# Reshaping a nanobody against a Streptosporangiales monooxygenase

Let's begin with a phenylalanine. It sat in a loop of our target, the antibiotic biosynthesis monooxygenase from Streptosporangiales, with hydrophobic neighbours beside it and charged residues farther out. Facing it was our binder, a nanobody of 119 residues. Every structure and binding outcome here was predicted by computer, and none was measured in an experiment.

The target: MAATLMRIWRGWTRRSDADAYETYLLRTGLVGYTGVEGNRGVHMTRRDVGDNTEFCLVSLWDSWGAVRSFAGEDPALAVFYPEDDRFLVDRELVVSHYTIFDST

The starting nanobody: EVQLVESGGGVVQPGGSLRLSCAASGSISSAYYLAWYRQAPGKQRELVALISSDGSTYSADSVKGRFTISRVNAKDTVYLQMNSLRPEDTALYYCYMVDYEDGKRRYYWGQGTLVTVSS

I'll number residues sequentially along each chain, without an antibody numbering scheme. That phenylalanine was target Phe80, and Tyr32 and Tyr33 of the binder's first recognition loop, CDR1, lay against it. CDR2 met target Leu77, Asp85, Arg91, Leu93 and Val94, while CDR3 reached Gly72 and the stretch from Val79 to Pro82. From the binder's framework, Tyr37 and Trp109 made hydrogen bonds to target Asp74 and Glu73, respectively.

In each round, a script made replacements in the best design so far, which I'll call the incumbent.

## Round 1: Y100W

Binder Tyr100, in CDR3, rested against target Tyr81 and Pro82. Given tryptophan there, the binder was predicted to bind better, and this variant became the incumbent.

Trp100 leaned on Tyr81, although the Pro82 contact lapsed. Binder Leu50 also left target Leu77, and binder Arg105 lost its hydrogen bond to the Phe80 backbone. Perhaps the broader ring suited Tyr81 well enough to outweigh those losses.

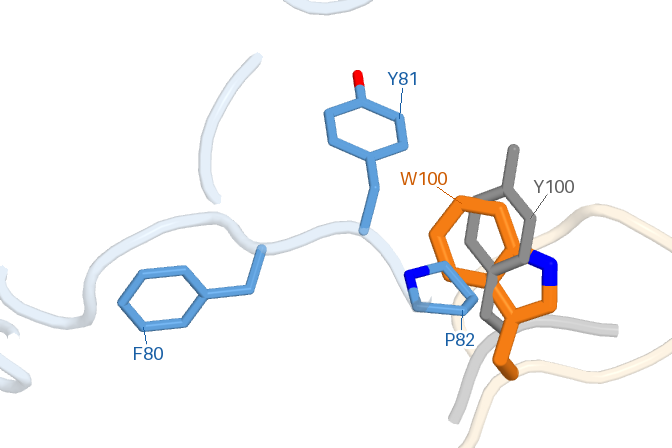
Y100W beside target Phe80, Tyr81 and Pro82, with the old side chain gray, the new one orange and target residues blue. These views use one predicted model apiece and draw its polar contacts as dashes; some don't hold up in repeat predictions, and the text doesn't count them.

## Round 2: Y96R and R105W

In CDR3, binder Tyr96 grazed target Glu73, Asp74 and Leu77, and binder Arg105 brushed Phe70, Val79 and Tyr81. When arginine and tryptophan took their respective places, the modelled complex was far weaker, and the incumbent stayed.

No reliable binding arrangement emerged. Charge near Leu77 or bulk near Val79 might have interfered, but the pair did not separate those possibilities.

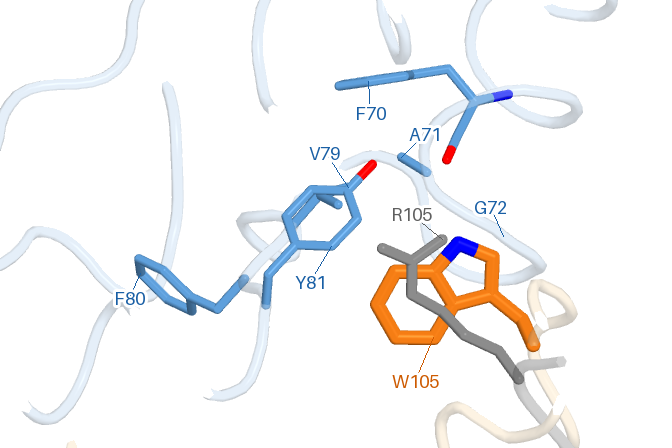
R105W, laid onto the earlier design's pose, near target Phe70, Val79 and Tyr81.

## Round 3: Y33W and D54W

Binder Tyr33 lay against target Leu77, Ala78 and Phe80 and hydrogen-bonded to the Ala78 backbone. Asp54, in CDR2, formed a salt bridge with target Arg91, close to the like-charged Asp85. Following their replacement by tryptophans, predicted binding was greatly reduced, and neither was kept.

The variant could not be placed with confidence. Both polar links were at risk, and the large rings may have crowded the interface.

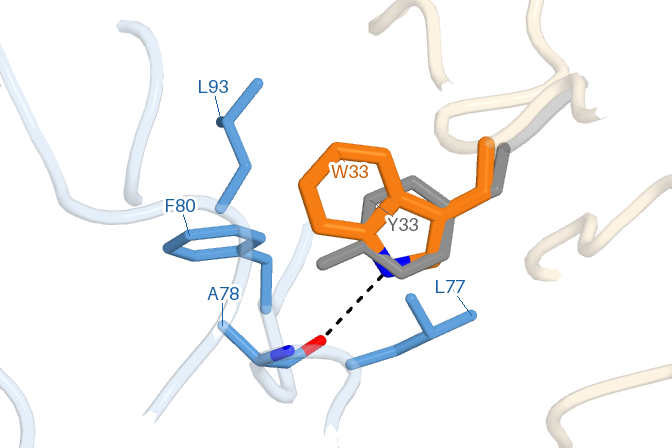
Y33W with target Leu77, Ala78, Phe80 and Leu93.

## Round 4: S52L and Y107R

Ser52 in CDR2 touched target Leu93, and Tyr107 in CDR3 covered target Gly72. With leucine and arginine in their places, the binder was expected to bind far worse, so the incumbent stood.

Its position on the target became uncertain. Glycine leaves backbone exposed for a flat ring to lie on, so losing the tyrosine may have hurt, as may enlarging the serine.

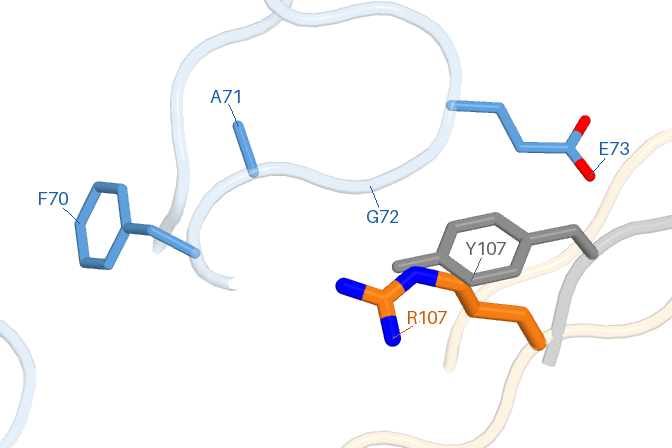
Y107R near target Phe70, Ala71, Gly72 and Glu73.

## Round 5: S53A and S56G

Now consider two serines in CDR2. Ser53 hydrogen-bonded to target Asp85, while Ser56 only skimmed target Arg91 and Leu93. When they became alanine and glycine, the predicted complex was weaker, and the pair was dropped.

Ala53 hardly reached Asp85, and Gly56 just grazed Leu93. Binder Leu50 regained target Leu77, but binder Tyr58 lost Leu93. The missing hydrogen bond was a plausible cost, though glycine could also have loosened the loop.

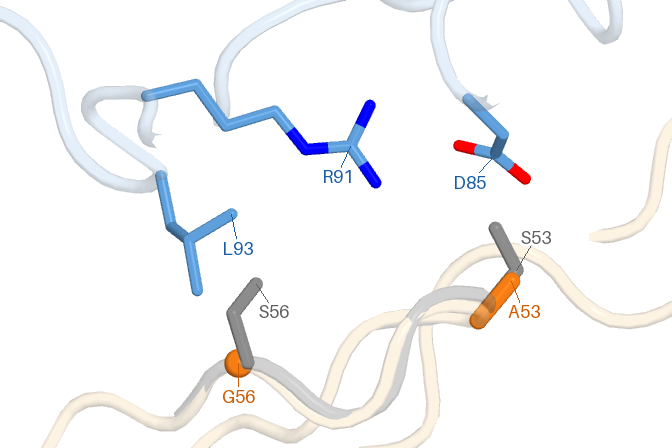
S53A and S56G with target Asp85, Arg91 and Leu93.

## Round 6: S53N

Here binder Ser53, the hydrogen-bond partner of target Asp85, changed alone. Following its replacement by asparagine, computed binding was reduced, so serine stayed.

Notice that Asn53 still made the hydrogen bond, and binder Leu50 even picked up target Leu77. The contacts did not explain the decline, though a longer side chain may have fitted less comfortably.

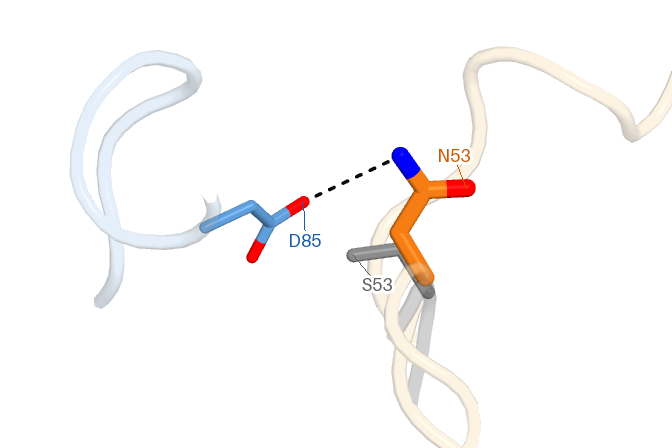
S53N beside target Asp85.

## Round 7: S52A and D54W

Binder Ser52 rested on target Leu93, and binder Asp54 paired with target Arg91. Given alanine and tryptophan there, the binder was predicted to bind about the same, and the incumbent remained.

Trp54 spread across target Phe80, Arg91 and Leu93, while Ala52 scarcely met Leu93. The salt bridge went, along with binder Ser53's bond to Asp85 and the contacts of binder Tyr33 with Phe80 and Tyr58 with Leu93. The new packing may have repaid those losses. Since Trp54 was tolerated here, suspicion for round 3 shifted toward Y33W.

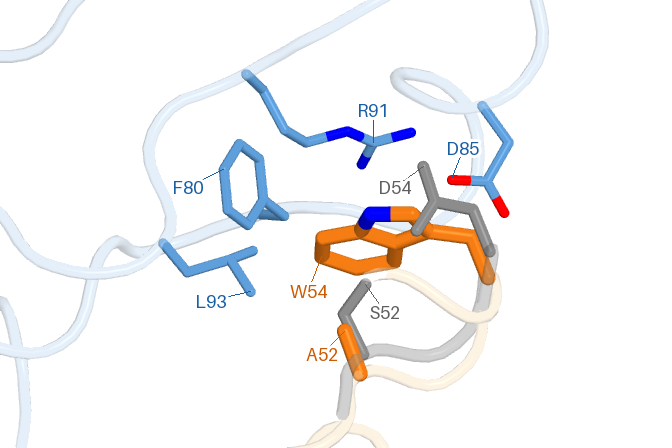
S52A and D54W among target Phe80, Asp85, Arg91 and Leu93.

## Round 8: D99T and R106Y

Neither Asp99 nor Arg106, both in the binder's CDR3, had a lasting contact with the target. When threonine and tyrosine were introduced, the modelled complex was tighter, and both replacements entered the incumbent.

The new residues made no consistent contact either, so the interface offered no explanation. One or both may have helped CDR3 hold a suitable shape.

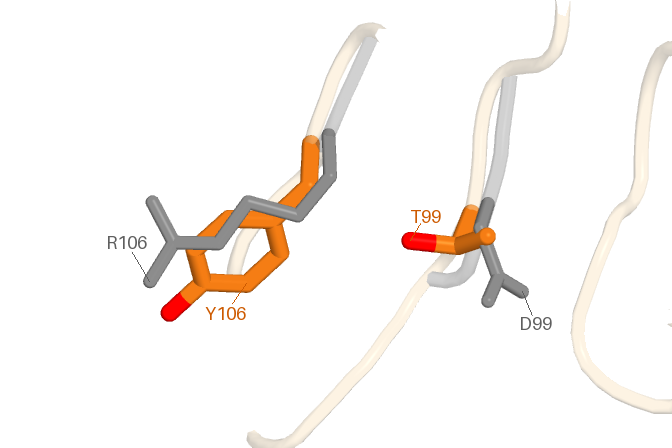
D99T and R106Y, with no target residue close enough to be drawn.

## Round 9: S53K and Y107L

Binder Ser53 bonded to target Asp85, and binder Tyr107 lay over target Gly72. Following the change to lysine and leucine, predicted binding fell sharply, and the incumbent held.

You might have expected lysine to pair with Asp85, but no dependable complex emerged. Lysine may have been too long, or leucine a poor substitute for a flat ring.

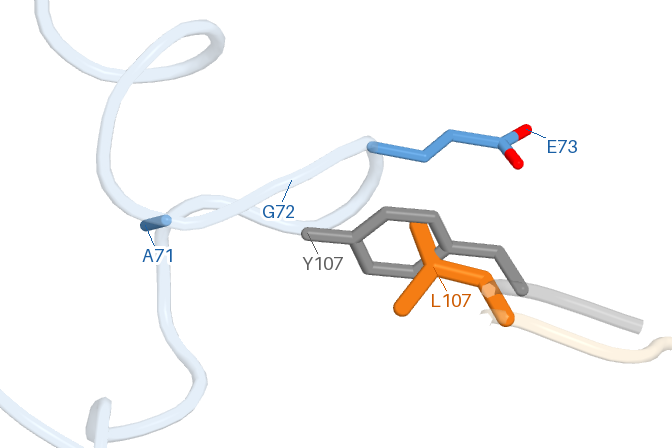
Y107L near target Ala71, Gly72 and Glu73.

## Round 10: S52I

Binder Ser52, against target Leu93, was replaced on its own. With isoleucine there, the binder was expected to bind worse, and serine was retained.

Ile52 reached both Leu93 and Arg91 on the target, but binder Asp54 stopped packing against Arg91. I'd infer that the branched side chain intruded on its neighbour, which would fit the tolerance of small alanine in round 7.

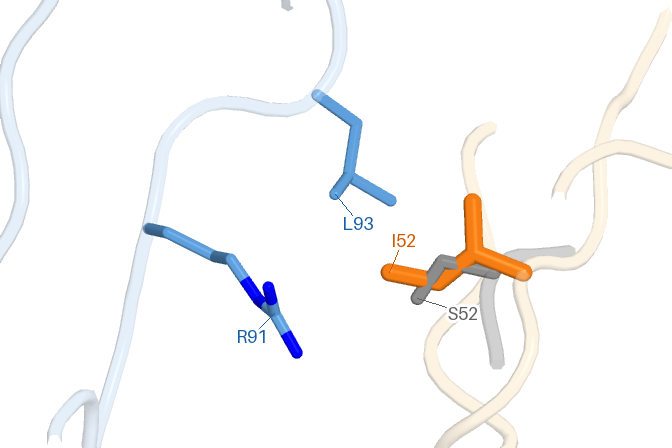
S52I with target Arg91 and Leu93.

## Round 11: L50Y and S56N

In CDR2, Leu50 pressed on target Leu93, and Ser56 lightly touched target Arg91 and Leu93. When tyrosine and asparagine came in, the computed complex was much weaker, and both were discarded.

There was no trustworthy geometry to inspect. Tyrosine may have overfilled the space beside Leu93, although Asn56 could not be cleared of blame.

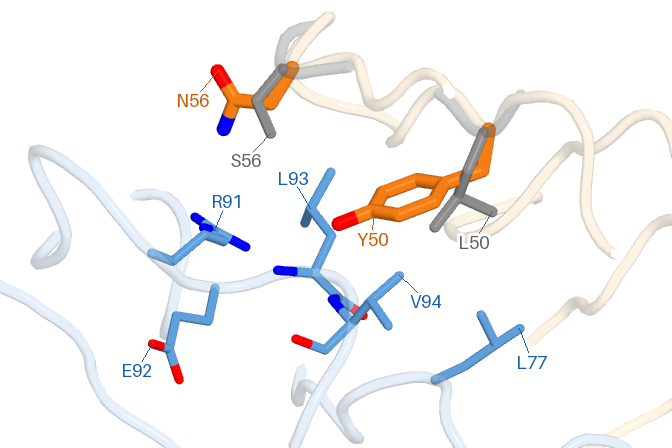
L50Y and S56N, laid onto the earlier design's pose, near target Leu77, Arg91, Leu93 and Val94.

## Round 12: D54G and Y107A

Binder Asp54 touched target Asp85 and bridged to Arg91, while binder Tyr107 covered target Gly72. Following their trimming to glycine and alanine, predicted binding was greatly reduced, leaving the incumbent in place.

The nanobody found no convincing placement. Removing a charge and a ring together probably took away support from separate parts of the site.

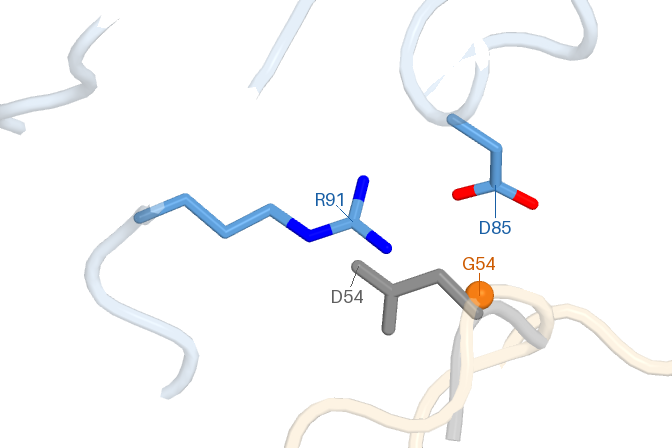
D54G beside target Asp85 and Arg91.

## Round 13: Y32R and Y58S

Tyr32 in CDR1 met target Phe80, and Tyr58 in CDR2 lay across target Leu93 and Val94. Given arginine and serine instead, the binder was predicted to bind far worse, and the tyrosines stayed.

New contacts could not be assigned reliably. Each replacement removed a ring from a hydrophobic surface, so either could have been costly.

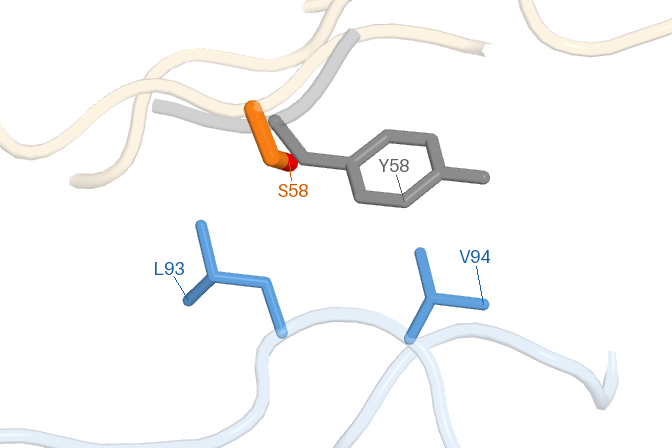
Y58S, laid onto the earlier design's pose, with target Leu93 and Val94.

## Round 14: Y32W and S52F

Binder Tyr32, on target Phe80, and binder Ser52, on target Leu93, both grew larger. When tryptophan and phenylalanine were introduced, the modelled complex was far weaker, and neither went forward.

The binding arrangement was unresolved. After the isoleucine result, crowding at position 52 seemed likely, while the effect of Trp32 remained unknown.

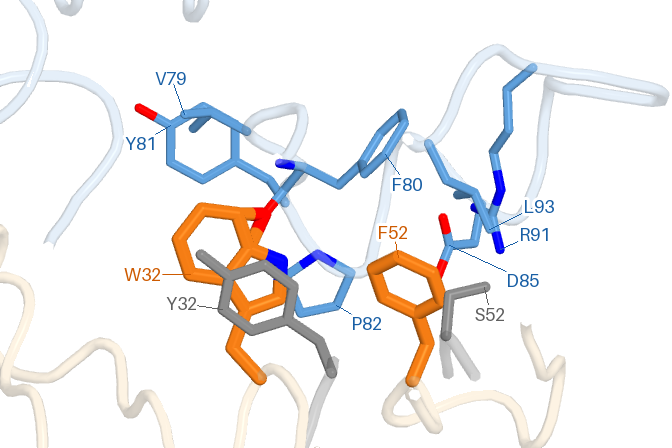
Y32W and S52F near target Phe80, Pro82, Arg91 and Leu93.

## Round 15: S53R and Y58L

Binder Ser53 offered its hydroxyl to target Asp85, and binder Tyr58 spanned target Leu93 and Val94. Following the switch to arginine and leucine, computed binding dropped steeply, and the incumbent was unchanged.

Again the prediction settled on no clear arrangement. Like lysine, arginine may have been too long for position 53, and leucine may have covered less of the hydrophobic patch.

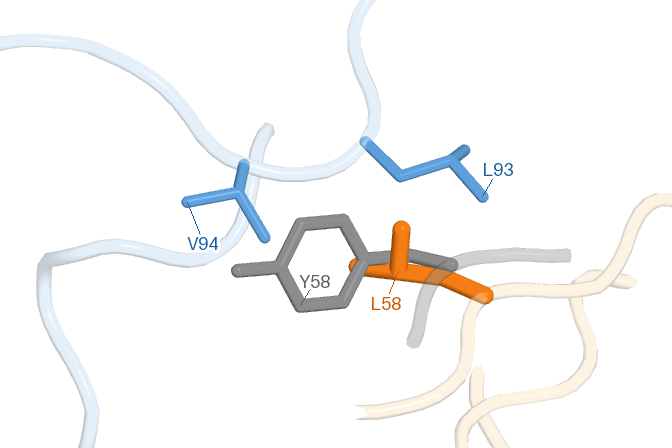
Y58L beside target Leu93 and Val94.

## Round 16: Y33H and V98I

Binder Tyr33 contacted target Leu77, Ala78 and Phe80, with a hydrogen bond to the Ala78 backbone. Val98, in CDR3, had no regular partner on the target. With histidine and isoleucine there, the binder was expected to bind better, and this became the incumbent.

His33 kept the backbone bond and the packing against Leu77 and Phe80. Ile98 just reached Leu77, and binder Tyr96 now settled against that leucine too. A smaller ring and a slightly larger aliphatic side chain may have improved the fit around Leu77, but neither could be credited alone.

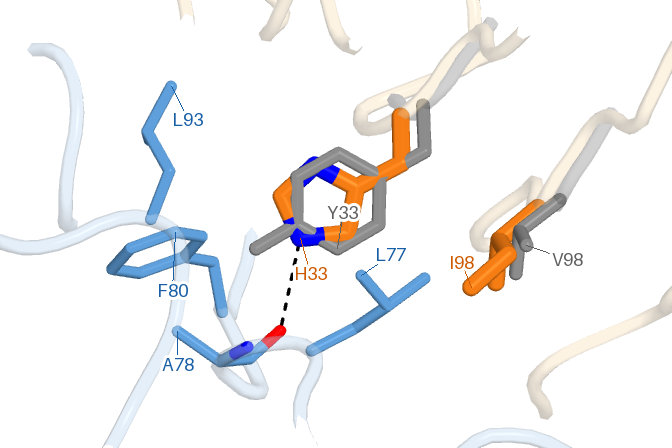
Y33H and V98I with target Leu77, Ala78, Phe80 and Leu93.

## Round 17: L50M

Back in CDR2, binder Leu50 rested against target Leu93. When methionine was introduced, the predicted complex was weaker, so leucine stayed.

Met50 touched both Leu77 and Leu93 on the target, so the contacts did not account for the result. Holding a more flexible side chain still may have cost more than its reach returned.

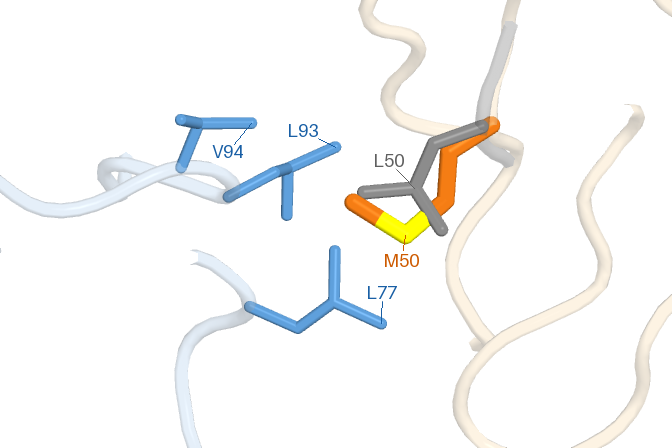
L50M near target Leu77, Leu93 and Val94.

## Round 18: S53G and D54M

Binder Ser53 and Asp54 held neighbouring polar links, to target Asp85 and Arg91 respectively. Following their replacement by glycine and methionine, modelled binding was greatly reduced, and the pair was rejected.

Gly53 made no sustained contact, and Met54 lay against Asp85 instead of Arg91. Binder Leu50 regained target Leu77, but that apparently could not offset losing the hydrogen bond and the salt bridge together.

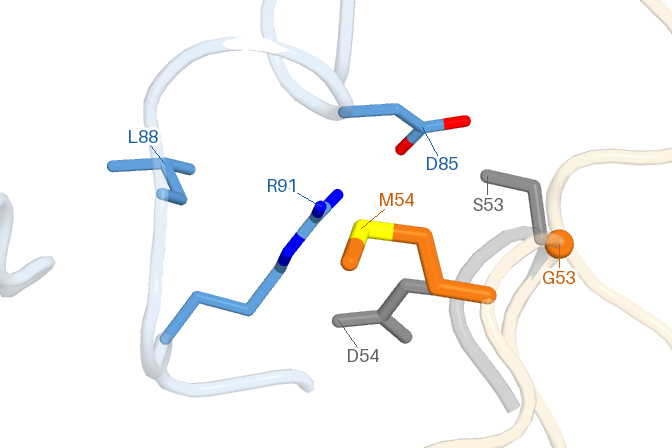
S53G and D54M with target Asp85, Leu88 and Arg91.

## Round 19: D54L

This time binder Asp54, the salt-bridge partner of target Arg91, changed alone. Given leucine there, the binder was predicted to bind worse, and the incumbent stood.

Leu54 sat against target Asp85, and binder Leu50 again touched target Leu77. The likely cost was trading a charge pair for a hydrocarbon beside an acid, without the broad packing that tryptophan had supplied in round 7.

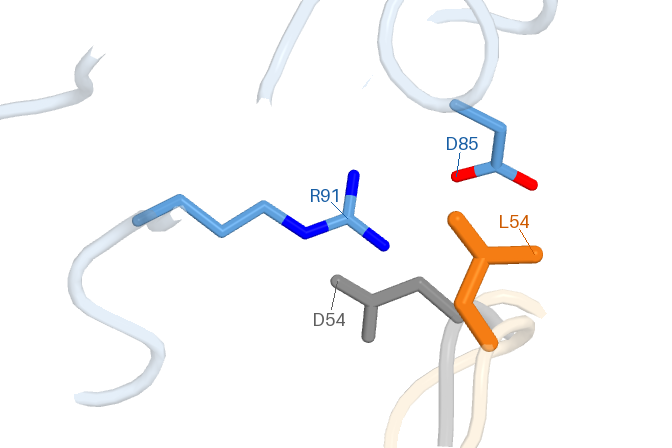
D54L beside target Asp85 and Arg91.

## The design with Y33H, V98I, D99T, Y100W and R106Y

The best design overall was the incumbent from round 16, which also carried the replacements from rounds 1 and 8. It was predicted to bind far better than the starting nanobody, with a confidently modelled interface in which binder Trp100 touched both Tyr81 and Pro82 of the target.

Its sequence: EVQLVESGGGVVQPGGSLRLSCAASGSISSAYHLAWYRQAPGKQRELVALISSDGSTYSADSVKGRFTISRVNAKDTVYLQMNSLRPEDTALYYCYMITWEDGKRYYYWGQGTLVTVSS

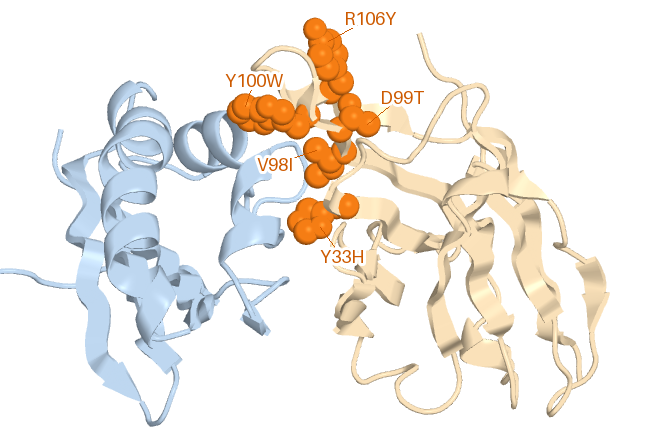
The whole final complex, with the target pale blue, the binder pale orange and side chains that differ from the start as orange spheres.

## What this target wanted from a binder

The predictions favored rings along the target's Phe80 loop: binder Tyr32 against Val79 and Phe80, tryptophan at position 100 against Tyr81, and at position 33 a modest ring able to hydrogen-bond to the Ala78 backbone. Binder Tyr58, Tyr96, Arg105 and Tyr107 added packing, and variants replacing them all scored poorly in prediction, though always with a second replacement alongside. Framework Tyr37 and Trp109 kept their bonds to target Asp74 and Glu73 but were never varied. Binder Ile98, Thr99 and Tyr106 arrived in favored pairs despite little or no contact, suggesting that positions just outside the interface deserved attention too.

In CDR2, the predictions favored leucine at 50 and a small residue at 52 against target Leu93, serine at 53 facing Asp85, and aspartate at 54 facing Arg91. Tryptophan at 54 broke even only when paired with Ala52. They argued against bulk at 52, longer side chains at 50 or 53, and an aliphatic residue in place of the salt bridge, even when such replacements brought new contacts.